Substitutions in a minibinder against a DUF2726 domain-containing protein

The site on the DUF2726 domain-containing protein of Neosynechococcus sphagnicola posed a mixed chemical problem: its largely helical surface offered aromatic and aliphatic side chains to cover, alongside charged and polar groups needing water or a partner. A 71-residue minibinder faced it with its third and fourth helices. All structures here were computed, so every effect on binding is a prediction rather than a measurement.

Target sequence: MDRRRKLLVNSYEKLADELITKAVIPYGARVCPKVGLKDILDISNSGIGKQEYSYALKAHIDFCVINSDDYVEFGVEIDEKHHLSNPEDISKDKLKNELCSKLGLPLLRISNKSLKRIKKLELIAWLVSYYFAFRELSKNKTNLGAPRKIQSKLSHIKETMRSLSIRLVIHSQLWDNKAFGI

Starting binder sequence: MTKEEKFEKLKTAEDAAKAGEKAIKNKDIESLEYAIFRLAEVAKKEKNSEYREIFFQFGEKFLELVDEQNQ

Co-folded model of the target and the binder:
């Protein structure tokens, strides 16, 4: 009997690992699956409640994208198609999203259906590459105020991402400086 | 010439942006993808913040086109 467990147990997890890994290599980043939330974020004396703290001790992120400075740049969650029809799953998703937002971990949620290739496009790989490209383009910018034009475009992108079953949880300060430069 | 080789010959952010606009007009998702990342590469070298908004607009349009074809 082999007492070791497989780290990636389903085809969607293996596919996501392969696609994200390929996408981050040009940017000097890497991906780690199944990372405990308490190992990503310092939850001590963070102002979260007891229920949030207890959850954070046990919670995991499906994939963590780690930048060249060894910080987790953002997390990725692979959601099932029917994930949002179960009240308990909805409640846990809200708690994880709120925790990540409060503690400053950007969280990309994508449907497992969106991992499949769409006319030669691997959407999750594109999103990861786009994130890093925009971040690189936005480096050393001090004129990243929030003009109405930029705010309108950000709202539209979030709506389009929702239509593709993609959700983005963000601490606005962190994302303004690292992802979209807004 | 491959699309990759074609887009590698775009040496300025203006040329990459024009290629991206053409791809949008033609609803050519593959060419738009190449234009987006070529724009980011050359605009970074030019240090011109104007192209940050164009890059954002192209990404927005790219996701719209993908959504339309996923229908």
């Amino acid at each position: 009997m082999d007492r070791r467990r497989k780290l990636l147990v389903n085809s969607y997890e293996k596919l996501a690992d392969e696609l994200i890994t390929k996408a981050v290599i040009p940017y000097g980043a890497r991906v780690c699956p199944k990372v405990g939330l308490k190992d990503i974020l310092d939850i001590s004396n963070s102002g979260i409640g007891k229920q949030e703290y207890s959850y954070a001790l046990k919670a995991h992120i499906d994939f963590c994208v780690i930048n060249s400075d060894d910080y987790v740049e953002f997390g990725v969650e692979i959601d099932e198609k029917h994930h949002l029809s179960n009240p308990e799953d909805i409640s846990k998703d809200k708690l994880k999203n709120e925790l990540c937002s409060k503690l400053g971990l950007p969280l990309l949620r994508i449907s497992n259906k969106s991992l499949k290739r769409i006319k030669k496009l691997e959407l999750i790989a594109w999103l990861v590459s786009y994130y890093f490209a925009f971040r690189e383009l936005s480096k050393n910018k001090t004129n990243l105020g929030a003009p109405r034009k930029i705010q309108s475009k950000l709202s539209h992108i979030k709506e389009t991402m929702r239509s593709l079953s993609i959700r983005l949880v963000i601490h606005s300060q962190l994302w303004d400086n690292k992802a979209f430069g807004i | 010439m491959t699309k990759e080789e074609k887009f590698e010959k775009l040496k300025t952010a203006e040329d990459a942006a024009k290629a991206g606009e053409k791809a949008i007009k033609n609803k050519d998702i593959e060419s738009l993808e190449y234009a987006i990342f070529r724009l980011a590469e050359v605009a970074k070298k030019e240090k011109n913040s104007e192209y940050r908004e164009i890059f954002f607009q192209f990404g927005e349009k790219f996701l719209e086109l993908v959504d339309e074809q996923n229908q």

Each variant carried one substitution in the baseline, meaning the best binder up to that point.

1. According to the prediction, A40G made the binder far worse at holding the target. Binder Ala40, in helix 3, had only grazed target Ala133 and Leu137, and the variant could not be placed reliably. Glycine may have loosened the helix as well as removing a well-fitted methyl group. The starting design remained the baseline.

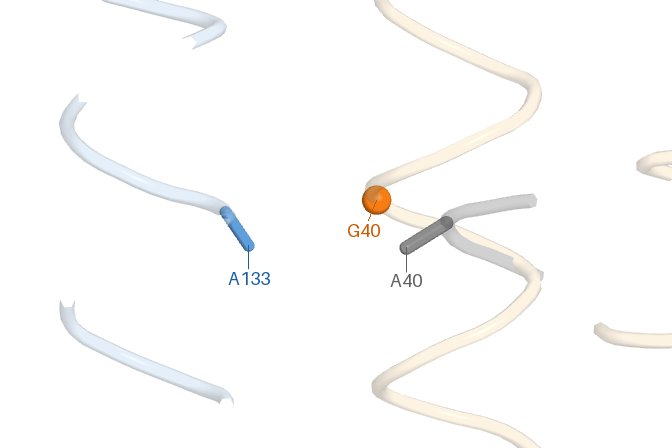
A40G is shown near target Ala133, with the old side chain gray, the new one orange and target residues blue. The close-ups each come from a single predicted structure, whose polar contacts are dashed; the text counts only contacts that most of the models share.

2. Once I36Y was introduced, predicted binding became much weaker. Binder Ile36, in helix 3, had rested against target Tyr130, whereas the variant found no dependable arrangement. The longer phenol side chain probably did not fit where a compact aliphatic one had. Isoleucine was retained.

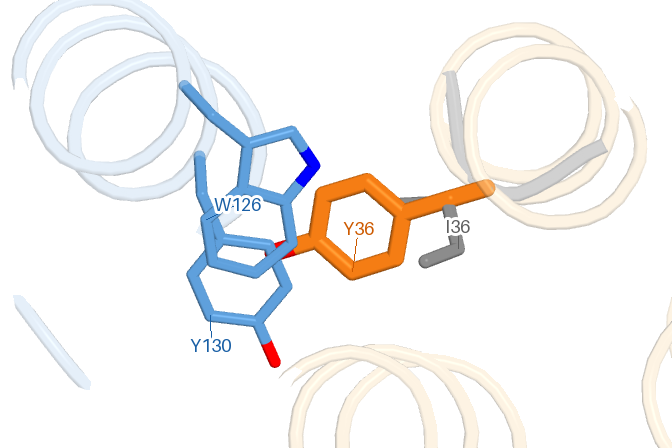
I36Y is overlaid on the earlier design's pose beside target Trp126 and Tyr130.

3. With F37H, the result was a large computed loss of binding. Binder Phe37, in helix 3, had covered target Trp126, Ser129, Tyr130 and Ala133. The variant's placement was uncertain, but the more polar imidazole was plausibly a poor match for this mostly nonpolar patch. The substitution was discarded.

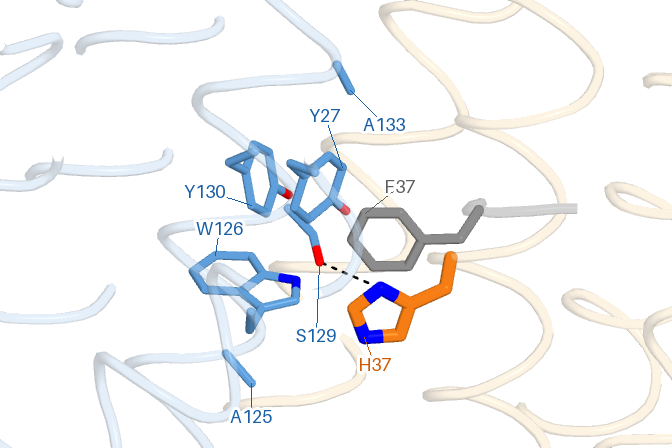
F37H is shown with target residues including Trp126, Ser129, Tyr130 and Ala133.

4. Of the baseline and the A43V variant, the better predicted binder was the baseline. Binder Ala43, in helix 3, had lightly met target Leu137; with valine, no trustworthy complex emerged. Branching next to the backbone may have crowded this spot or strained the helix.

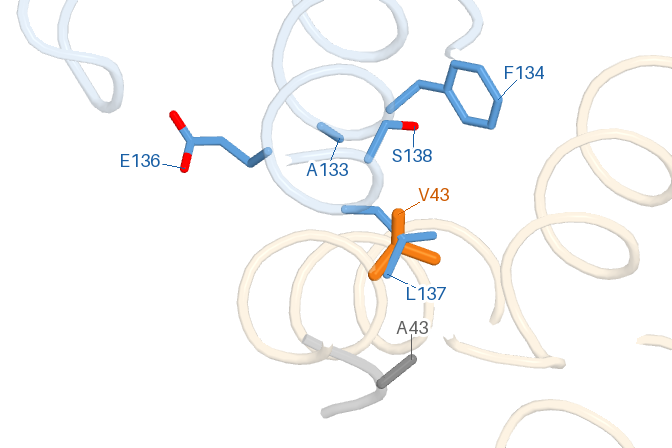
A43V is overlaid on the earlier pose near target Ala133, Glu136 and Leu137.

5. In the prediction, G59S left the binder far less able to hold the target. Binder Gly59, in helix 4, had just reached target Trp126 and Tyr130, and the variant lacked a clear binding geometry. Having no side chain perhaps let the helix approach those rings closely. Glycine stayed.

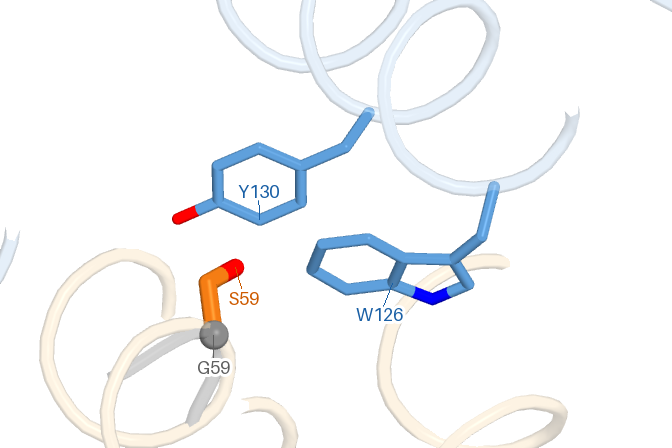
G59S is overlaid on the earlier pose beside target Trp126 and Tyr130.

6. Once F62A was made, the design became a much weaker binder in the model. Binder Phe62, in helix 4, had lain against target Leu121 and Trp126. The variant, which had no reliable placement, was dropped; a methyl group presumably could not replace the ring's nonpolar surface.

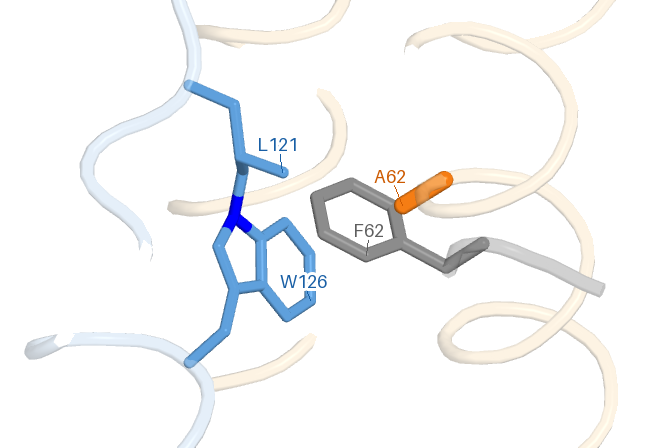
F62A is shown with target Leu121 and Trp126.

7. Taking on L63I brought a predicted loss of binding. Binder Leu63, in helix 4, had contacted target Trp126 and Leu164, while the variant's position was unresolved. Isoleucine matches leucine in size and is also hydrophobic, which suggested that shape or helix preference mattered. Leucine was kept.

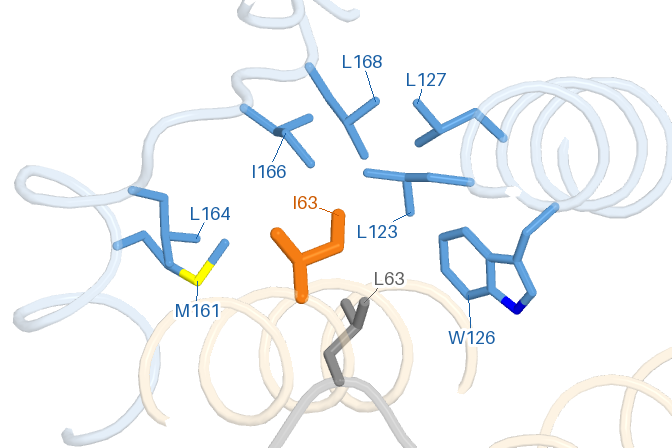
L63I is shown with target residues including Trp126, Met161 and Leu164.

8. Between the baseline and E33A, the prediction favored the baseline. Binder Glu33, in helix 3, had leaned on target Trp126; alanine met target Leu121 instead, in a shifted pose. Target Trp126 gained contact with binder Ile36 but lost it with binder Leu63. The longer glutamate may have helped keep the helices aligned on the site.

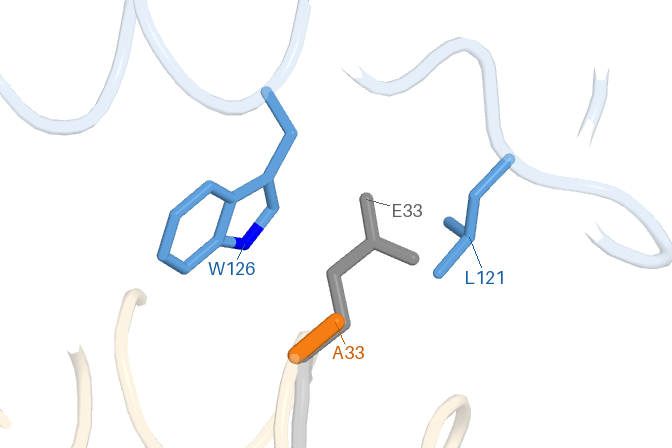
E33A is shown near target Leu121 and Trp126, with the old binder overlaid on the new pose.

9. According to the prediction, A40F made the binder worse at holding the target. Alanine's light contact with target Ala133 and Leu137 gave way to an uncertain complex. As glycine had also fared poorly, binder position 40 seemed to suit a small, helix-favoring side chain, and alanine remained.

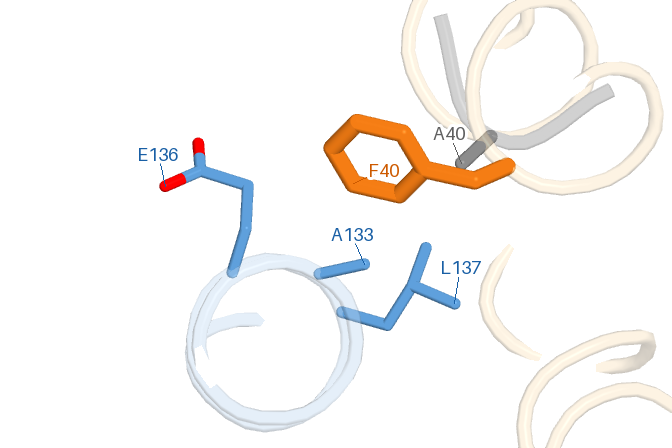
A40F is shown with target Ala133, Glu136 and Leu137.

10. Once E64Q was introduced, predicted binding became tighter. Binder Glu64, in helix 4, had hydrogen-bonded to target His156, whereas glutamine only brushed target His156 and Thr160. Elsewhere, binder Phe56 gained contact with target Ile182. These contacts did not clearly explain the gain, though a neutral amide may be easier to shield from water than a carboxylate. This variant became the baseline.

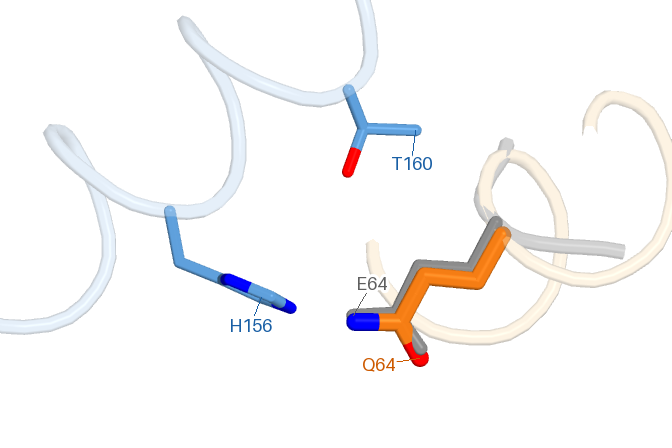
E64Q is shown with target His156 and Thr160.

11. Adding K44M resulted in a large loss of modeled binding. Binder Lys44, in helix 3, had formed a salt bridge with target Glu136; methionine touched target Glu136 and Leu137 but offered no charge. Binder Phe55 also lost its backbone hydrogen bond to target Tyr130. New contacts, including a salt bridge from binder Glu53 to target Lys153, apparently did not compensate, and lysine was kept.

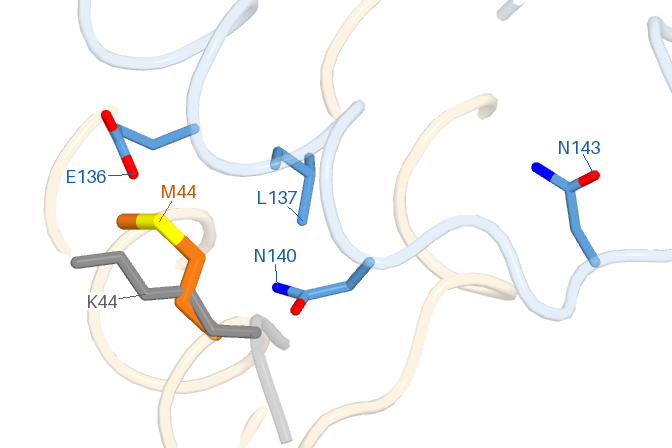
K44M is shown with target Glu136, Leu137, Asn140 and Asn143.

12. Of the baseline and the E46M variant, the baseline was expected to bind better. Neither side chain at this binder loop position steadily touched the target. However, binder Lys44 lost its salt bridge to target Glu136, binder Arg52 its hydrogen bond to target Ser138, and binder Phe56 its contact with target Ile182. The effect was probably indirect, perhaps through the loop's shape.

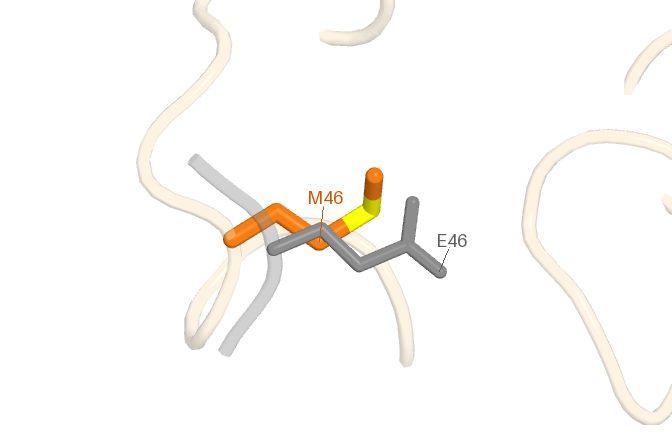
E46M is shown with the old binder overlaid on the new pose and no target residue near enough to draw.

13. By the prediction, N70M made the binder about equally good at holding the target. Binder Asn70, at the end of helix 4, had skimmed target Leu164, and methionine settled against target Ile118 and Leu164. Losses elsewhere, including the hydrogen bond from binder Arg52 to target Ser138, may have offset the added packing. The baseline was unchanged.

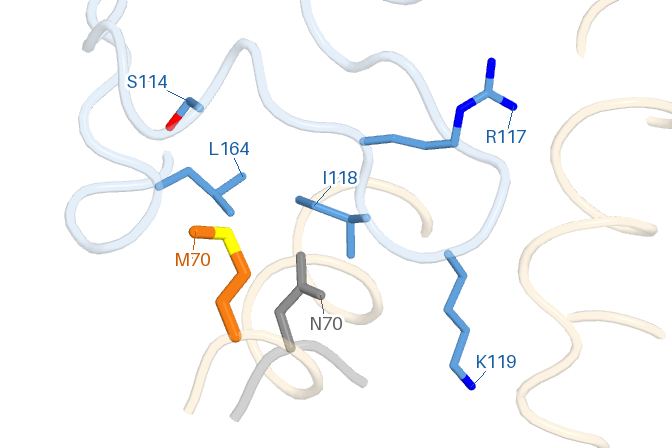
N70M is shown with target residues including Ile118, Lys119 and Leu164.

14. With F62Y in place, computed binding became far weaker. Binder Phe62's packing against target Leu121 and Trp126 was replaced by an ill-defined complex. Together with F62A, this suggested a spot needing nonpolar bulk, with no room or partner for a hydroxyl. Phenylalanine stayed.

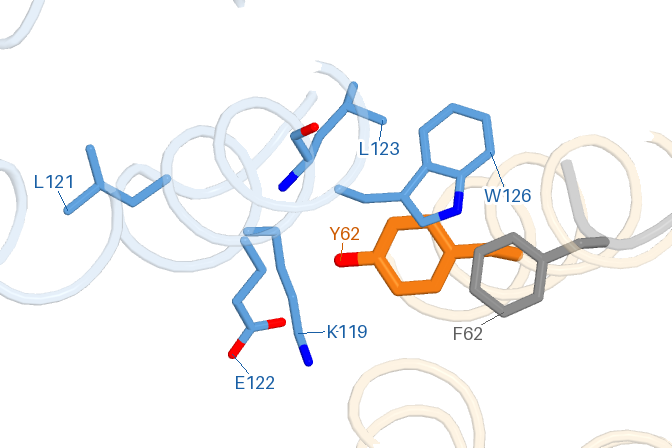
F62Y is shown with target residues including Leu121, Leu123 and Trp126.

15. The result of F37E was a large predicted loss of binding. Binder Phe37 had spanned the target patch around Trp126 and Tyr130, and the variant could not be positioned with confidence. As with histidine, a polar group there was probably costly to bury. The variant was set aside.

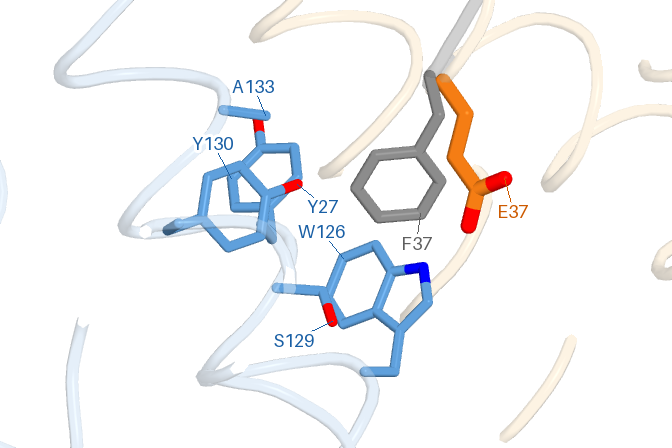
F37E is overlaid on the earlier pose near target Trp126, Ser129, Tyr130 and Ala133.

16. Between the baseline and Q57E, the better predicted binder was the variant. At binder position 57, in helix 4, both glutamine and glutamate made only slight contact with target Lys153, although binder Glu60 now pressed against that lysine. Added negative charge near it plausibly helped, despite the lost hydrogen bond from binder Arg52 to target Ser138. Q57E joined E64Q in the baseline.

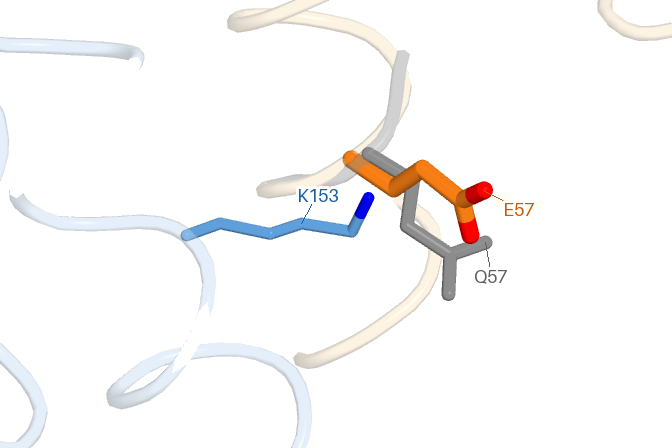
Q57E is shown with target Lys153.

17. According to the prediction, F56L made the binder better at holding the target. Binder Phe56, in helix 4, had contacted target Ile150, Ile157 and Phe180; leucine nestled among target Tyr130, Phe134, Ile150, Lys153, Leu154 and Ile157. Binder Arg52 gained hydrogen bonds to the backbone of target Leu144 and Phe180, while binder Glu60 lost its salt bridge to target Lys153. The smaller, more flexible side chain seemed to fit this hydrophobic groove better, and it was carried forward.

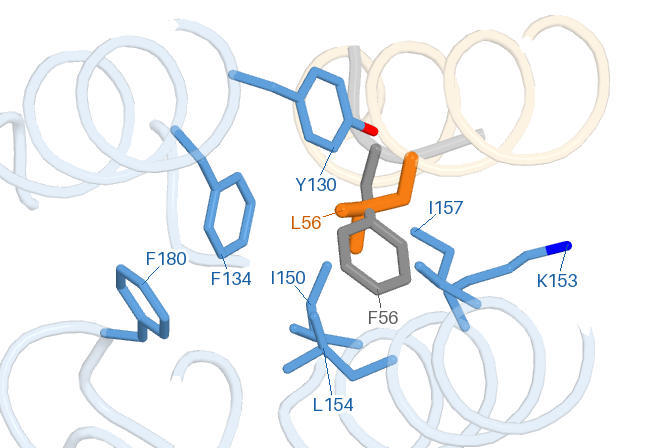
F56L is shown with target Tyr130, Phe134, Ile150, Lys153, Leu154, Ile157 and Phe180.

18. Once E53A was introduced, the design became a far weaker binder in the model. Binder Glu53, in helix 4, had lain along target Lys149, and the variant had no dependable placement. Losing both that contact and a negative charge near the target's lysines was a likely cause. Glutamate was retained.

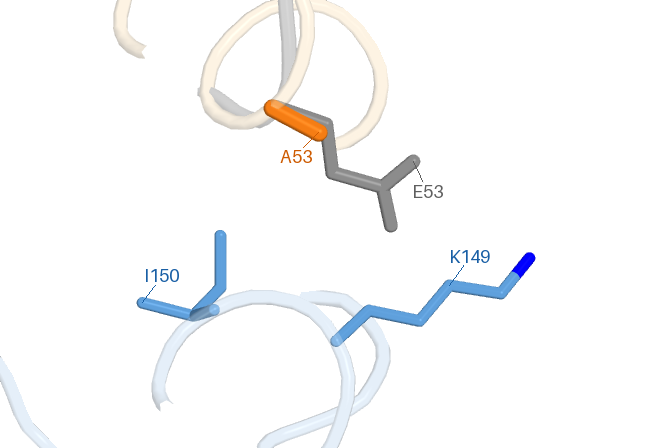
E53A is overlaid on the earlier pose beside target Lys149 and Ile150.

The best design combined F56L, Q57E and E64Q and was predicted to bind far better than the start, with a confidently modeled interface.

Final binder sequence: MTKEEKFEKLKTAEDAAKAGEKAIKNKDIESLEYAIFRLAEVAKKEKNSEYREIFLEFGEKFLQLVDEQNQ

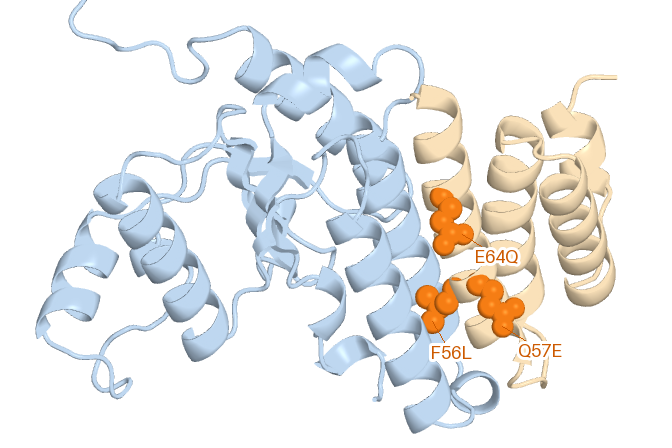
The whole final complex is shown with the target pale blue, the binder pale orange and the side chains that differ from the start as orange spheres.

For this target, the predictions favored a closely fitted nonpolar core. Binder Ile36, Phe37, Phe62 and Leu63 covered the region around target Trp126 and Tyr130, and leucine outperformed phenylalanine at binder position 56, between target Phe134 and Ile157. Small residues were preferred where the binder only just met the target, at its Ala40, Ala43 and Gly59.

Around that core, the predictions favored acidic binder residues at 53 and 57, facing target Lys149 and Lys153; binder Glu57 formed a salt bridge with the latter in the final model. They also favored binder Lys44, Glu33 and Glu46, and neutral glutamine at 64. Binder Phe55, Arg52 and Asp67 hydrogen-bonded to target Tyr130, Ser138 and Ser165, respectively, but were never varied. The changes to avoid, by these predictions, were polar groups or truncation at the core phenylalanines 37 and 62, extra bulk or branching near the backbone at close-fitting positions, and nonpolar replacements for the binder's charged residues at 33, 44, 46 and 53.